The starting design is an antibody Fv modelled against an iron chaperone from Terrimonas ferruginea.

Target: MAFTSIDAYIASCAAEHKEGLEQMRQIIRKAAPGAEEVISYAMPTFRLNDRNLIHFAANKNHIGLYPGPGVIEEFAAETTAYNGSKGSIHFPYDKALPKTLITRMVKAGIRRNEERAAKRAKK

Starting design: VH: QVQLQQSGAELMKPGASVKISCKATGYDFTDHDIAWVKQRPGHGLEWIGEIRLYSGKTNYNEKFKGKATFTADTSSNTAYMQLSSLTSEDSAVYYCARDEDEIFPMEYWGQGTTLTVSS VL: DIQMTQTTSSLSASLGDRVTISCRASQDVGFLLNWYQQKPDGTVKLLIYYTSALASGVPSRFSGSGSGTDYSLTISNLEQEDIATYFCQQNEGRRITFGGGTKLEIK

Here is the predicted structure of the unmutated complex.
Amino acid sequence: MAFTSIDAYIASCAAEHKEGLEQMRQIIRKAAPGAEEVISYAMPTFRLNDRNLIHFAANKNHIGLYPGPGVIEEFAAETTAYNGSKGSIHFPYDKALPKTLITRMVKAGIRRNEERAAKRAKK
Amino acid sequence: QVQLQQSGAELMKPGASVKISCKATGYDFTDHDIAWVKQRPGHGLEWIGEIRLYSGKTNYNEKFKGKATFTADTSSNTAYMQLSSLTSEDSAVYYCARDEDEIFPMEYWGQGTTLTVSS
Amino acid sequence: DIQMTQTTSSLSASLGDRVTISCRASQDVGFLLNWYQQKPDGTVKLLIYYTSALASGVPSRFSGSGSGTDYSLTISNLEQEDIATYFCQQNEGRRITFGGGTKLEIK
């Protein structure tokens, strides 16, 4: 069964992972003050302009950040130190989160989200 | 209702080229990516690559570089995959699927196109 | 590339049974594991994403679980329409890879 809030999601996680997850949440919240916190696709999600903006999740060995493939591509040169997929970047629990990098990725996601919203409005 | 409609079955000779189409309806075509997948009996499913319709940028599985070429026509909401220098190893069913920007499951699939390459 | 293994290629079961299909990854895929159903006519449909989330319109008799390298799909109360081949798929690596499939038949 899915959680109904990011609070509930984080409360269910292993105690040693909660601080890192809350830090991730706060970095995204600060970078995207207009975004709504929800649960989507079974994971913590921020929504903007009626679309999902970014997700994060507690994986076994890392915090997964899912900013979308376009953001992943834009930051490919700057994220070579991290494992990931076409749609994700993995932040190990035992290392400090790169606050400035994550903030820049969130803001790139916002820019893409706003461009798509403007395009939908003209159609 | 999201739908991906692929072109029909093809029978081709070795050395030829073929172009498989994938027409999208029910959503804004340029808001999503189109992925291509190969299914050969005994070899399972293989991801060939994808095209990002917003920008036209392509990403290929290394195994298929030089074999597959992706294009799209945004005026007709149609994605294409061209396969070149066909061999019997290219005989397979080929699928297009809509790839989600925010999360990467392939939620919507075309019906598949059977390609037979016979000498 | 991350290799996905479904060791059971074919499985027979009776209507009403509970069936579990296993999927093993060559390395930790961090819950980035999806399940697809391919009907005999070739139609492919997403069932489960992110290990355990049900896709839209999928009956609740389907469920997914697992972590790390070991994942499974469970079908409770098997129905005739569940005759299909089931594939797992991972998104942890740079390239998407699929398991070899498990064909489910009704006795």

All structures and outcomes here are computed predictions, untested by experiment. Numbering is sequential along each chain; binder residues are marked VH or VL, and unmarked residues are the target's.

In CDR-H3, VH I103 rests against Y41, M43 and H55. Salt bridges link VH E50 and VH D99 to K86, VH R52 to E73, and VH D101 to R116. The light chain meets Y41, N59, Y66 and H90, among others.

## Trial 1

Problem: VL L32, in CDR-L1, lies against Y66. What does VL L32->H do?

Solution: It is predicted to be neutral and is not kept. Histidine adds a hydrogen bond to Y66, but VL Y50 loses its bond to N59, perhaps cancelling the gain.

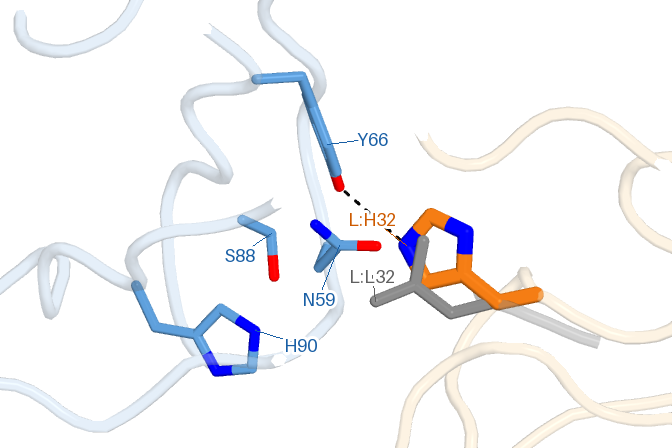
VL L32->H beside N59 and Y66, with the old side chain gray, the new one orange and target residues blue. In every panel, a dashed line is a polar contact in that particular model; the text follows the consensus of the predictions, so the two can differ.

## Trial 2

Problem: VH E107 grazes Y41, VL Y50 contacts M43 and hydrogen-bonds to N59, and VL E92 bonds to H90. How does VH E107->D + VL Y50->H + VL E92->R fare?

Solution: It ranks lower than the parent sequence. The aspartate still grazes Y41, histidine trades N59 for the Y41 backbone, and arginine only brushes H90. The lost hydrogen bonds may contribute.

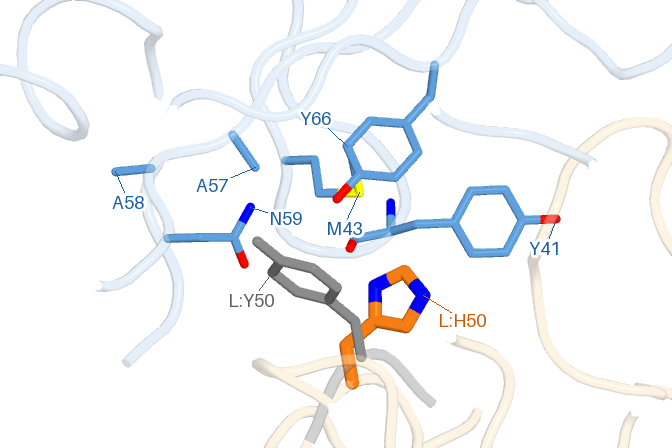
VL Y50->H near Y41, M43 and N59.

## Trial 3

Problem: VH E102 rests on N52, while VH K57 skims E73 and VL G30 skims N59 and H62. What follows from VH K57->Y + VH E102->K + VL G30->A?

Solution: The set is predicted to destabilize the complex greatly, and no reliable pose emerges. Placing a positive charge near R112 and R116 is a possible, unisolated cause.

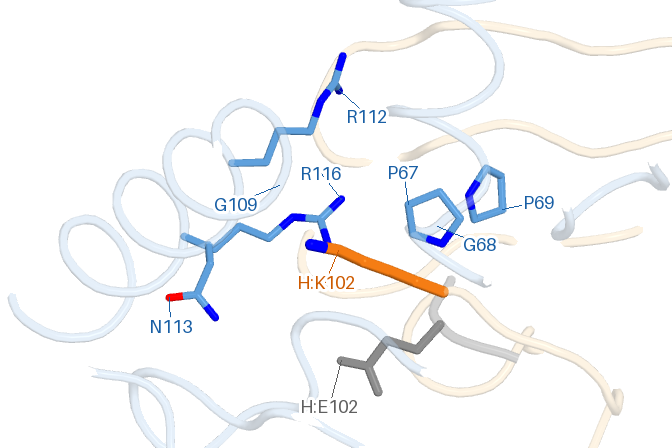
VH E102->K near P69, R112 and R116.

## Trial 4

Problem: VH I103 meets Y41, M43 and H55; VL F31 meets N59 and K60; VL Y50 meets M43 and N59. What about VH I103->V + VL F31->E + VL Y50->F?

Solution: This comes out far behind in the prediction, with the binder's placement uncertain. Removing nonpolar surface and a hydrogen-bonding hydroxyl together may cost too much.

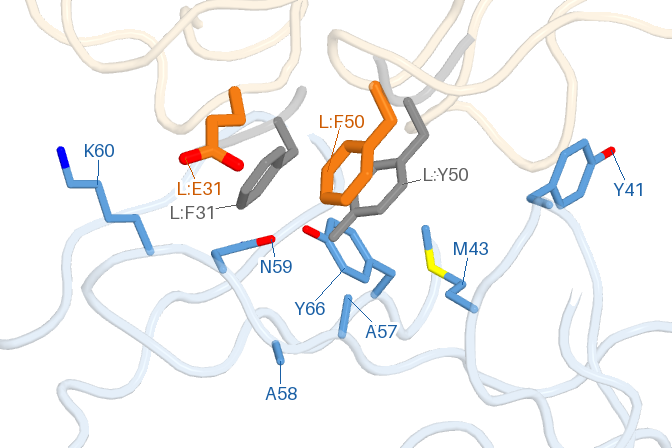
VL Y50->F + VL F31->E near M43, N59 and K60.

## Trial 5

Problem: Framework residue VL Y49 leans on Y41. Does VL Y49->N matter?

Solution: It ranks about level, so the parent sequence stays. Asparagine still touches Y41 and hydrogen-bonds to its backbone, suggesting that the ring is dispensable.

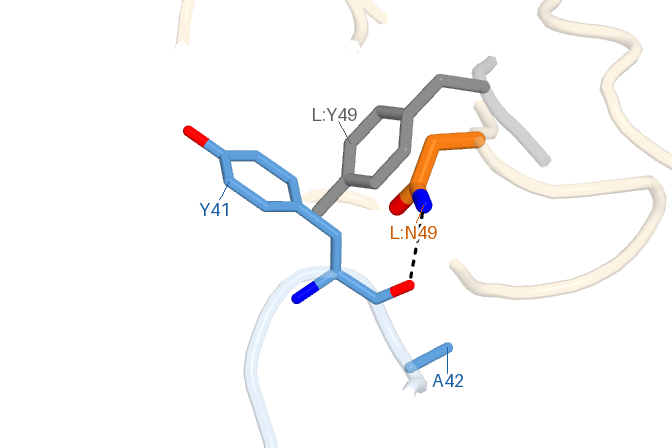
VL Y49->N beside Y41 and A42.

## Trial 6

Problem: In CDR-L3, VL E92 hydrogen-bonds to H90. What is the effect of VL E92->Y?

Solution: The substitution is predicted to be neutral and is set aside. Tyrosine keeps that bond, lies against H62 and H90, and bonds to S85 through its backbone. VL F31 and VL Y50 lose contacts with N59, possibly offsetting this.

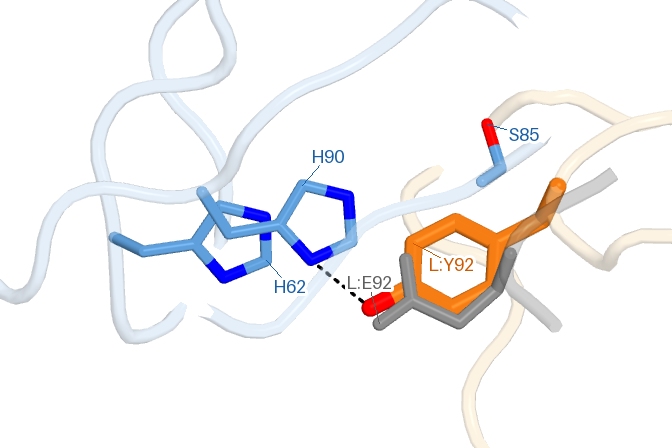
VL E92->Y among H62, S85 and H90.

## Trial 7

Problem: VH T30, in CDR-H1, just reaches K119, and VH E102 sits on N52. How does VH T30->E + VH E102->F compare?

Solution: The pair is predicted to stabilize the complex greatly and is carried forward. In a shifted pose, glutamate forms salt bridges with K119 and K123, while phenylalanine lies against K86. Both charge pairing and nonpolar packing plausibly help, though their shares are unknown.

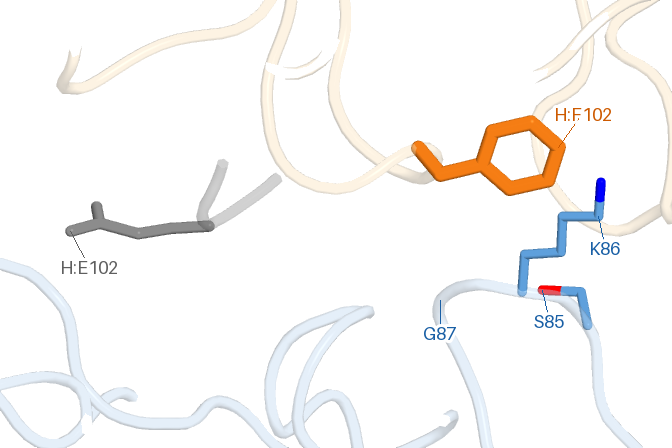
VH E102->F near S85, K86 and G87, with the old binder laid onto the new pose.

## Trial 8

Problem: VH Y54, in CDR-H2, rests against R116, and VL F31 now only brushes A58 and N59. What does VH Y54->G + VL F31->S do?

Solution: It is computed to be unfavorable. Glycine merely grazes K119, serine finds no lasting partner, and VH E30 loses its bridge to K119. The missing aromatic surface probably matters.

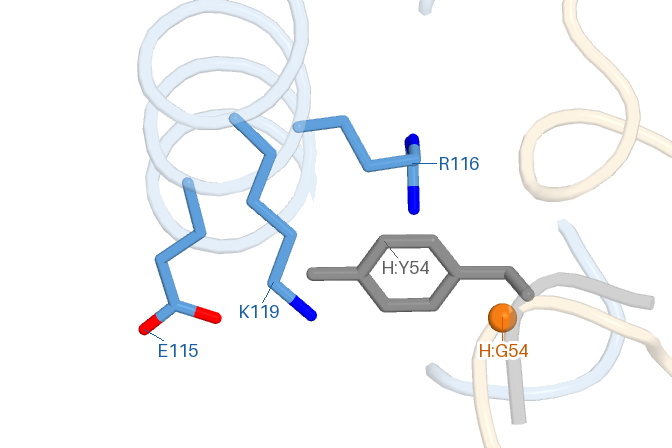
VH Y54->G near E115, R116 and K119.

## Trial 9

Problem: VL E92 still bonds to H90. How does VL E92->Y fare in the present parent sequence?

Solution: Here it is predicted to be deleterious. Tyrosine touches H62 and H90 without the hydrogen bonds it makes in trial 6, which may explain the difference.

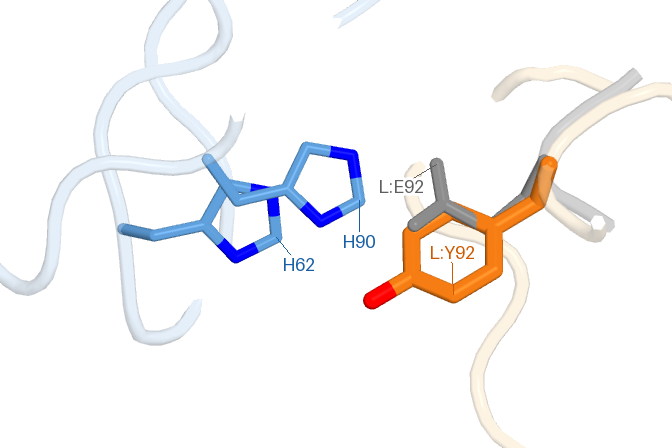
VL E92->Y beside H62 and H90.

## Trial 10

Problem: VH D33 and VH D99 currently lack steady target contacts, and VL G30 skims N59. What comes of VH D33->F + VH D99->E + VL G30->D?

Solution: The design ranks higher and becomes the parent sequence. Phenylalanine covers P69, the longer glutamate reaches K86 for a salt bridge, and aspartate meets N59 and hydrogen-bonds to H62. Any of these could contribute.

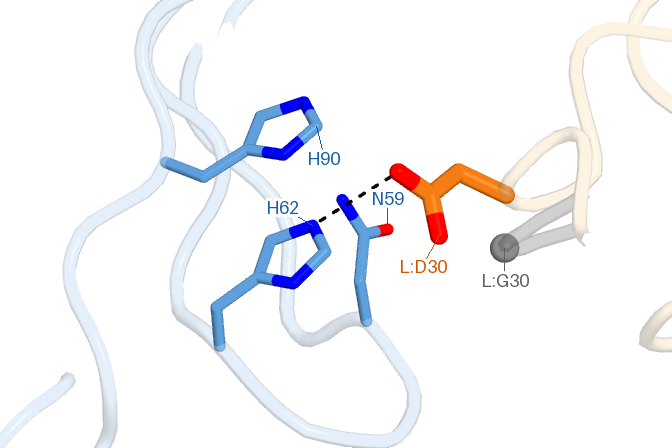
VL G30->D near N59 and H62.

## Trial 11

Problem: VL D30 contacts N59 and H62. What does the reversal VL D30->G show?

Solution: The computed ranking hardly moves, and aspartate stays. Glycine only grazes N59, so the preceding gain probably comes from one or both VH substitutions.

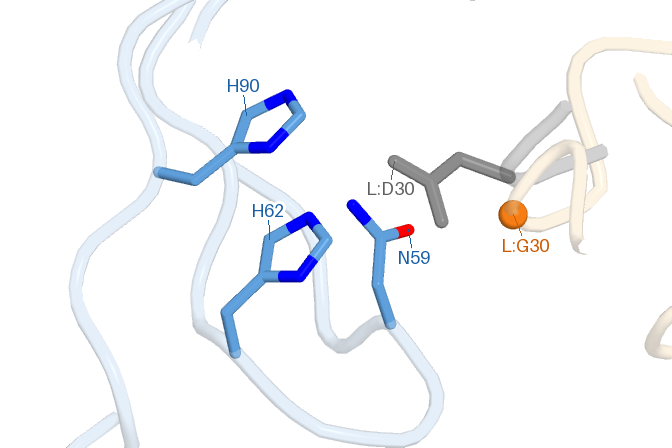
VL D30->G near N59, H62 and H90.

## Trial 12

Problem: VL L32 still lies against Y66. What does VL L32->H do in this background?

Solution: It is predicted to be beneficial and is kept. Histidine again hydrogen-bonds to Y66, but unlike in trial 1, VL D30 and VL Y50 gain bonds to N59. This network apparently outweighs losing the bridge from VH E99 to K86.

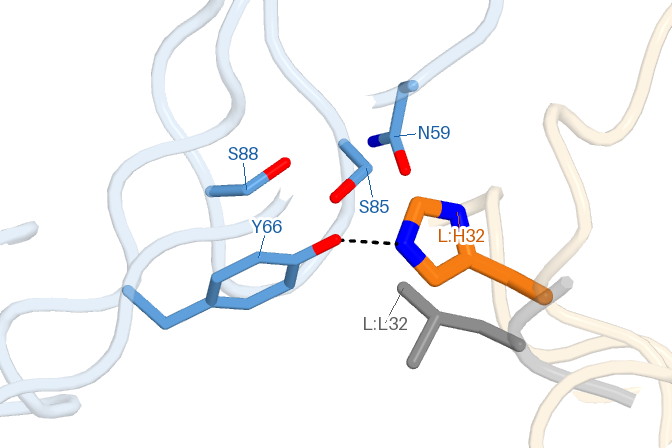
VL L32->H near N59, Y66 and S85.

## Trial 13

Problem: VH F102 now nestles among N52, L53, H55, P67 and G68; VL H32 bonds to Y66; VL A53 brushes A42. What about VH F102->Y + VL H32->L + VL A53->G?

Solution: The combination comes out behind in the prediction. Tyrosine holds the pocket and bonds to the N52 and L53 backbone, but leucine cannot hydrogen-bond to Y66 and glycine loses touch. Trial 12 makes the leucine a likely contributor.

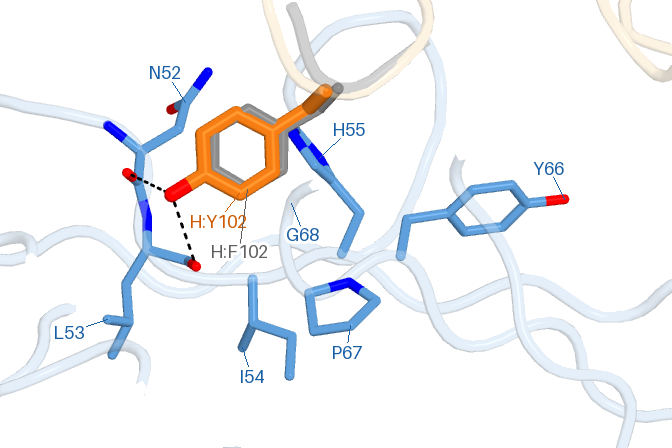
VH F102->Y among N52, L53, H55 and P67.

## Trial 14

Problem: VH F102 fills that pocket, and VH I103 touches Y41, M43, H55 and Y66. How does VH F102->Y + VH I103->Y fare?

Solution: It is computed to be highly unfavorable. The pose changes: VH Y102 moves out to P69, K86 and G87, and VH Y103 touches only Y66 and G87. A large, hydroxyl-bearing ring may fit poorly at VH 103, though it is not tested alone.

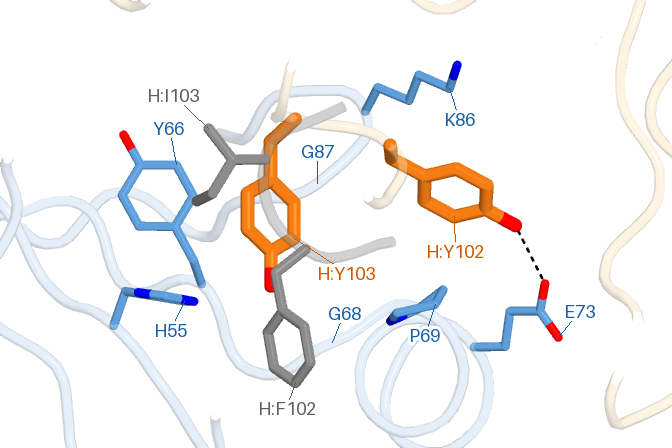
VH F102->Y + VH I103->Y near Y66, P69 and K86, with the old binder laid onto the new pose.

## Trial 15

Problem: VL D30 hydrogen-bonds to N59 and H62. What does VL D30->E change?

Solution: The design ranks lower. Glutamate rests on H62 but makes neither bond. Since glycine is tolerated in trial 11, the extra length may be the trouble.

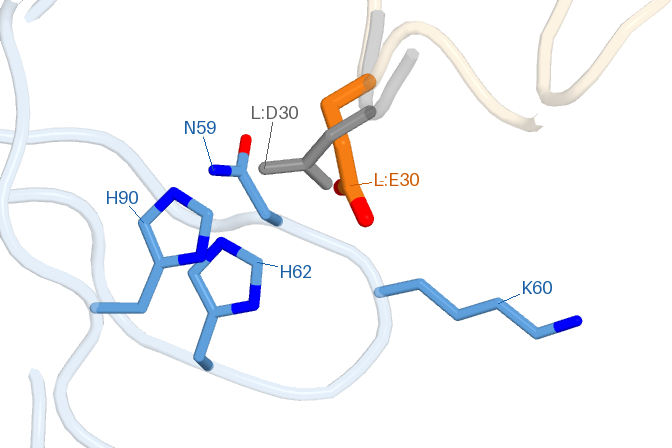
VL D30->E near N59, K60 and H62.

## Trial 16

Problem: VH D101 meets P69 and R116, VH P105 touches Y41, and VL E92 now contacts S85 and the K86 backbone. What results from VH D101->E + VH P105->L + VL E92->Y?

Solution: The set is computed to be favorable and is adopted. Each position keeps its partners, and tyrosine adds packing against H90. Given that tyrosine's earlier results, these contacts do not settle the cause.

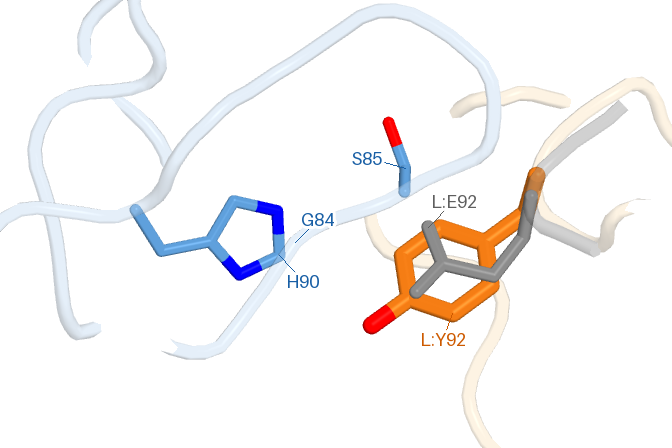
VL E92->Y near G84, S85 and H90.

## Trial 17

Problem: VH F102 occupies its pocket, VH I103 meets Y41 and Y66, and VL Y92 lies on S85 and H90. What does VH F102->Y + VH I103->F + VL Y92->F do?

Solution: It is predicted to be neutral, leaving the parent sequence unchanged. VH Y102 bonds to the N52 and L53 backbone, VH F103 adds M43 and H55, and VL F92 keeps the same partners. Hydrogen bonds lost by VH E107 and VL R94 may balance the gains.

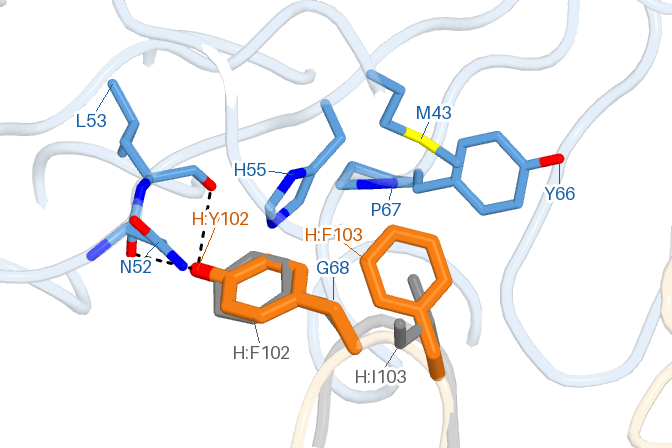
VH F102->Y + VH I103->F among M43, N52, H55 and Y66.

## What the target wants

The best design comes from trial 16 and ranks far above the start, with a confidently predicted interface. It carries VH T30->E + VH D33->F + VH D99->E + VH D101->E + VH E102->F + VH P105->L + VL G30->D + VL L32->H + VL E92->Y.

Final design: VH: QVQLQQSGAELMKPGASVKISCKATGYDFEDHFIAWVKQRPGHGLEWIGEIRLYSGKTNYNEKFKGKATFTADTSSNTAYMQLSSLTSEDSAVYYCAREEEFIFLMEYWGQGTTLTVSS VL: DIQMTQTTSSLSASLGDRVTISCRASQDVDFHLNWYQQKPDGTVKLLIYYTSALASGVPSRFSGSGSGTDYSLTISNLEQEDIATYFCQQNYGRRITFGGGTKLEIK

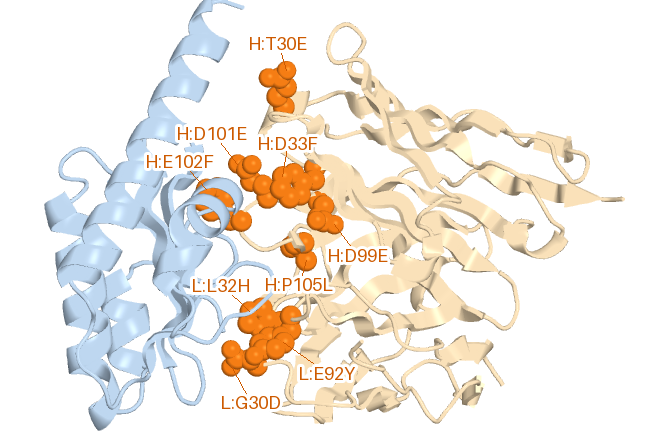
The final complex, with the target pale blue, the binder pale orange and side chains that differ from the start as orange spheres.

The predictions favor a nonpolar center: an aromatic ring at VH 102 between N52, H55 and P67, isoleucine or perhaps phenylalanine at VH 103 against Y41 and Y66, and VH F33 over P69. Around it, acids match the target's basic residues: VH D28, VH E30 and VH D31 face the patch of R51, K119 and K123, VH E50 pairs with K86, and VH E101 with R116. On the light chain, they favor hydrogen bonds from VL H32 to Y66 and from VL D30 and VL Y50 to N59.

They argue against glutamate at VL 30 and, from combined substitutions only, against lysine at VH 102, tyrosine at VH 103, and stripping the rings from VH 54 and VL 31. The predicted value of VL H32 and VL Y92 depends on the surrounding sequence, so each is best judged together with its neighbors.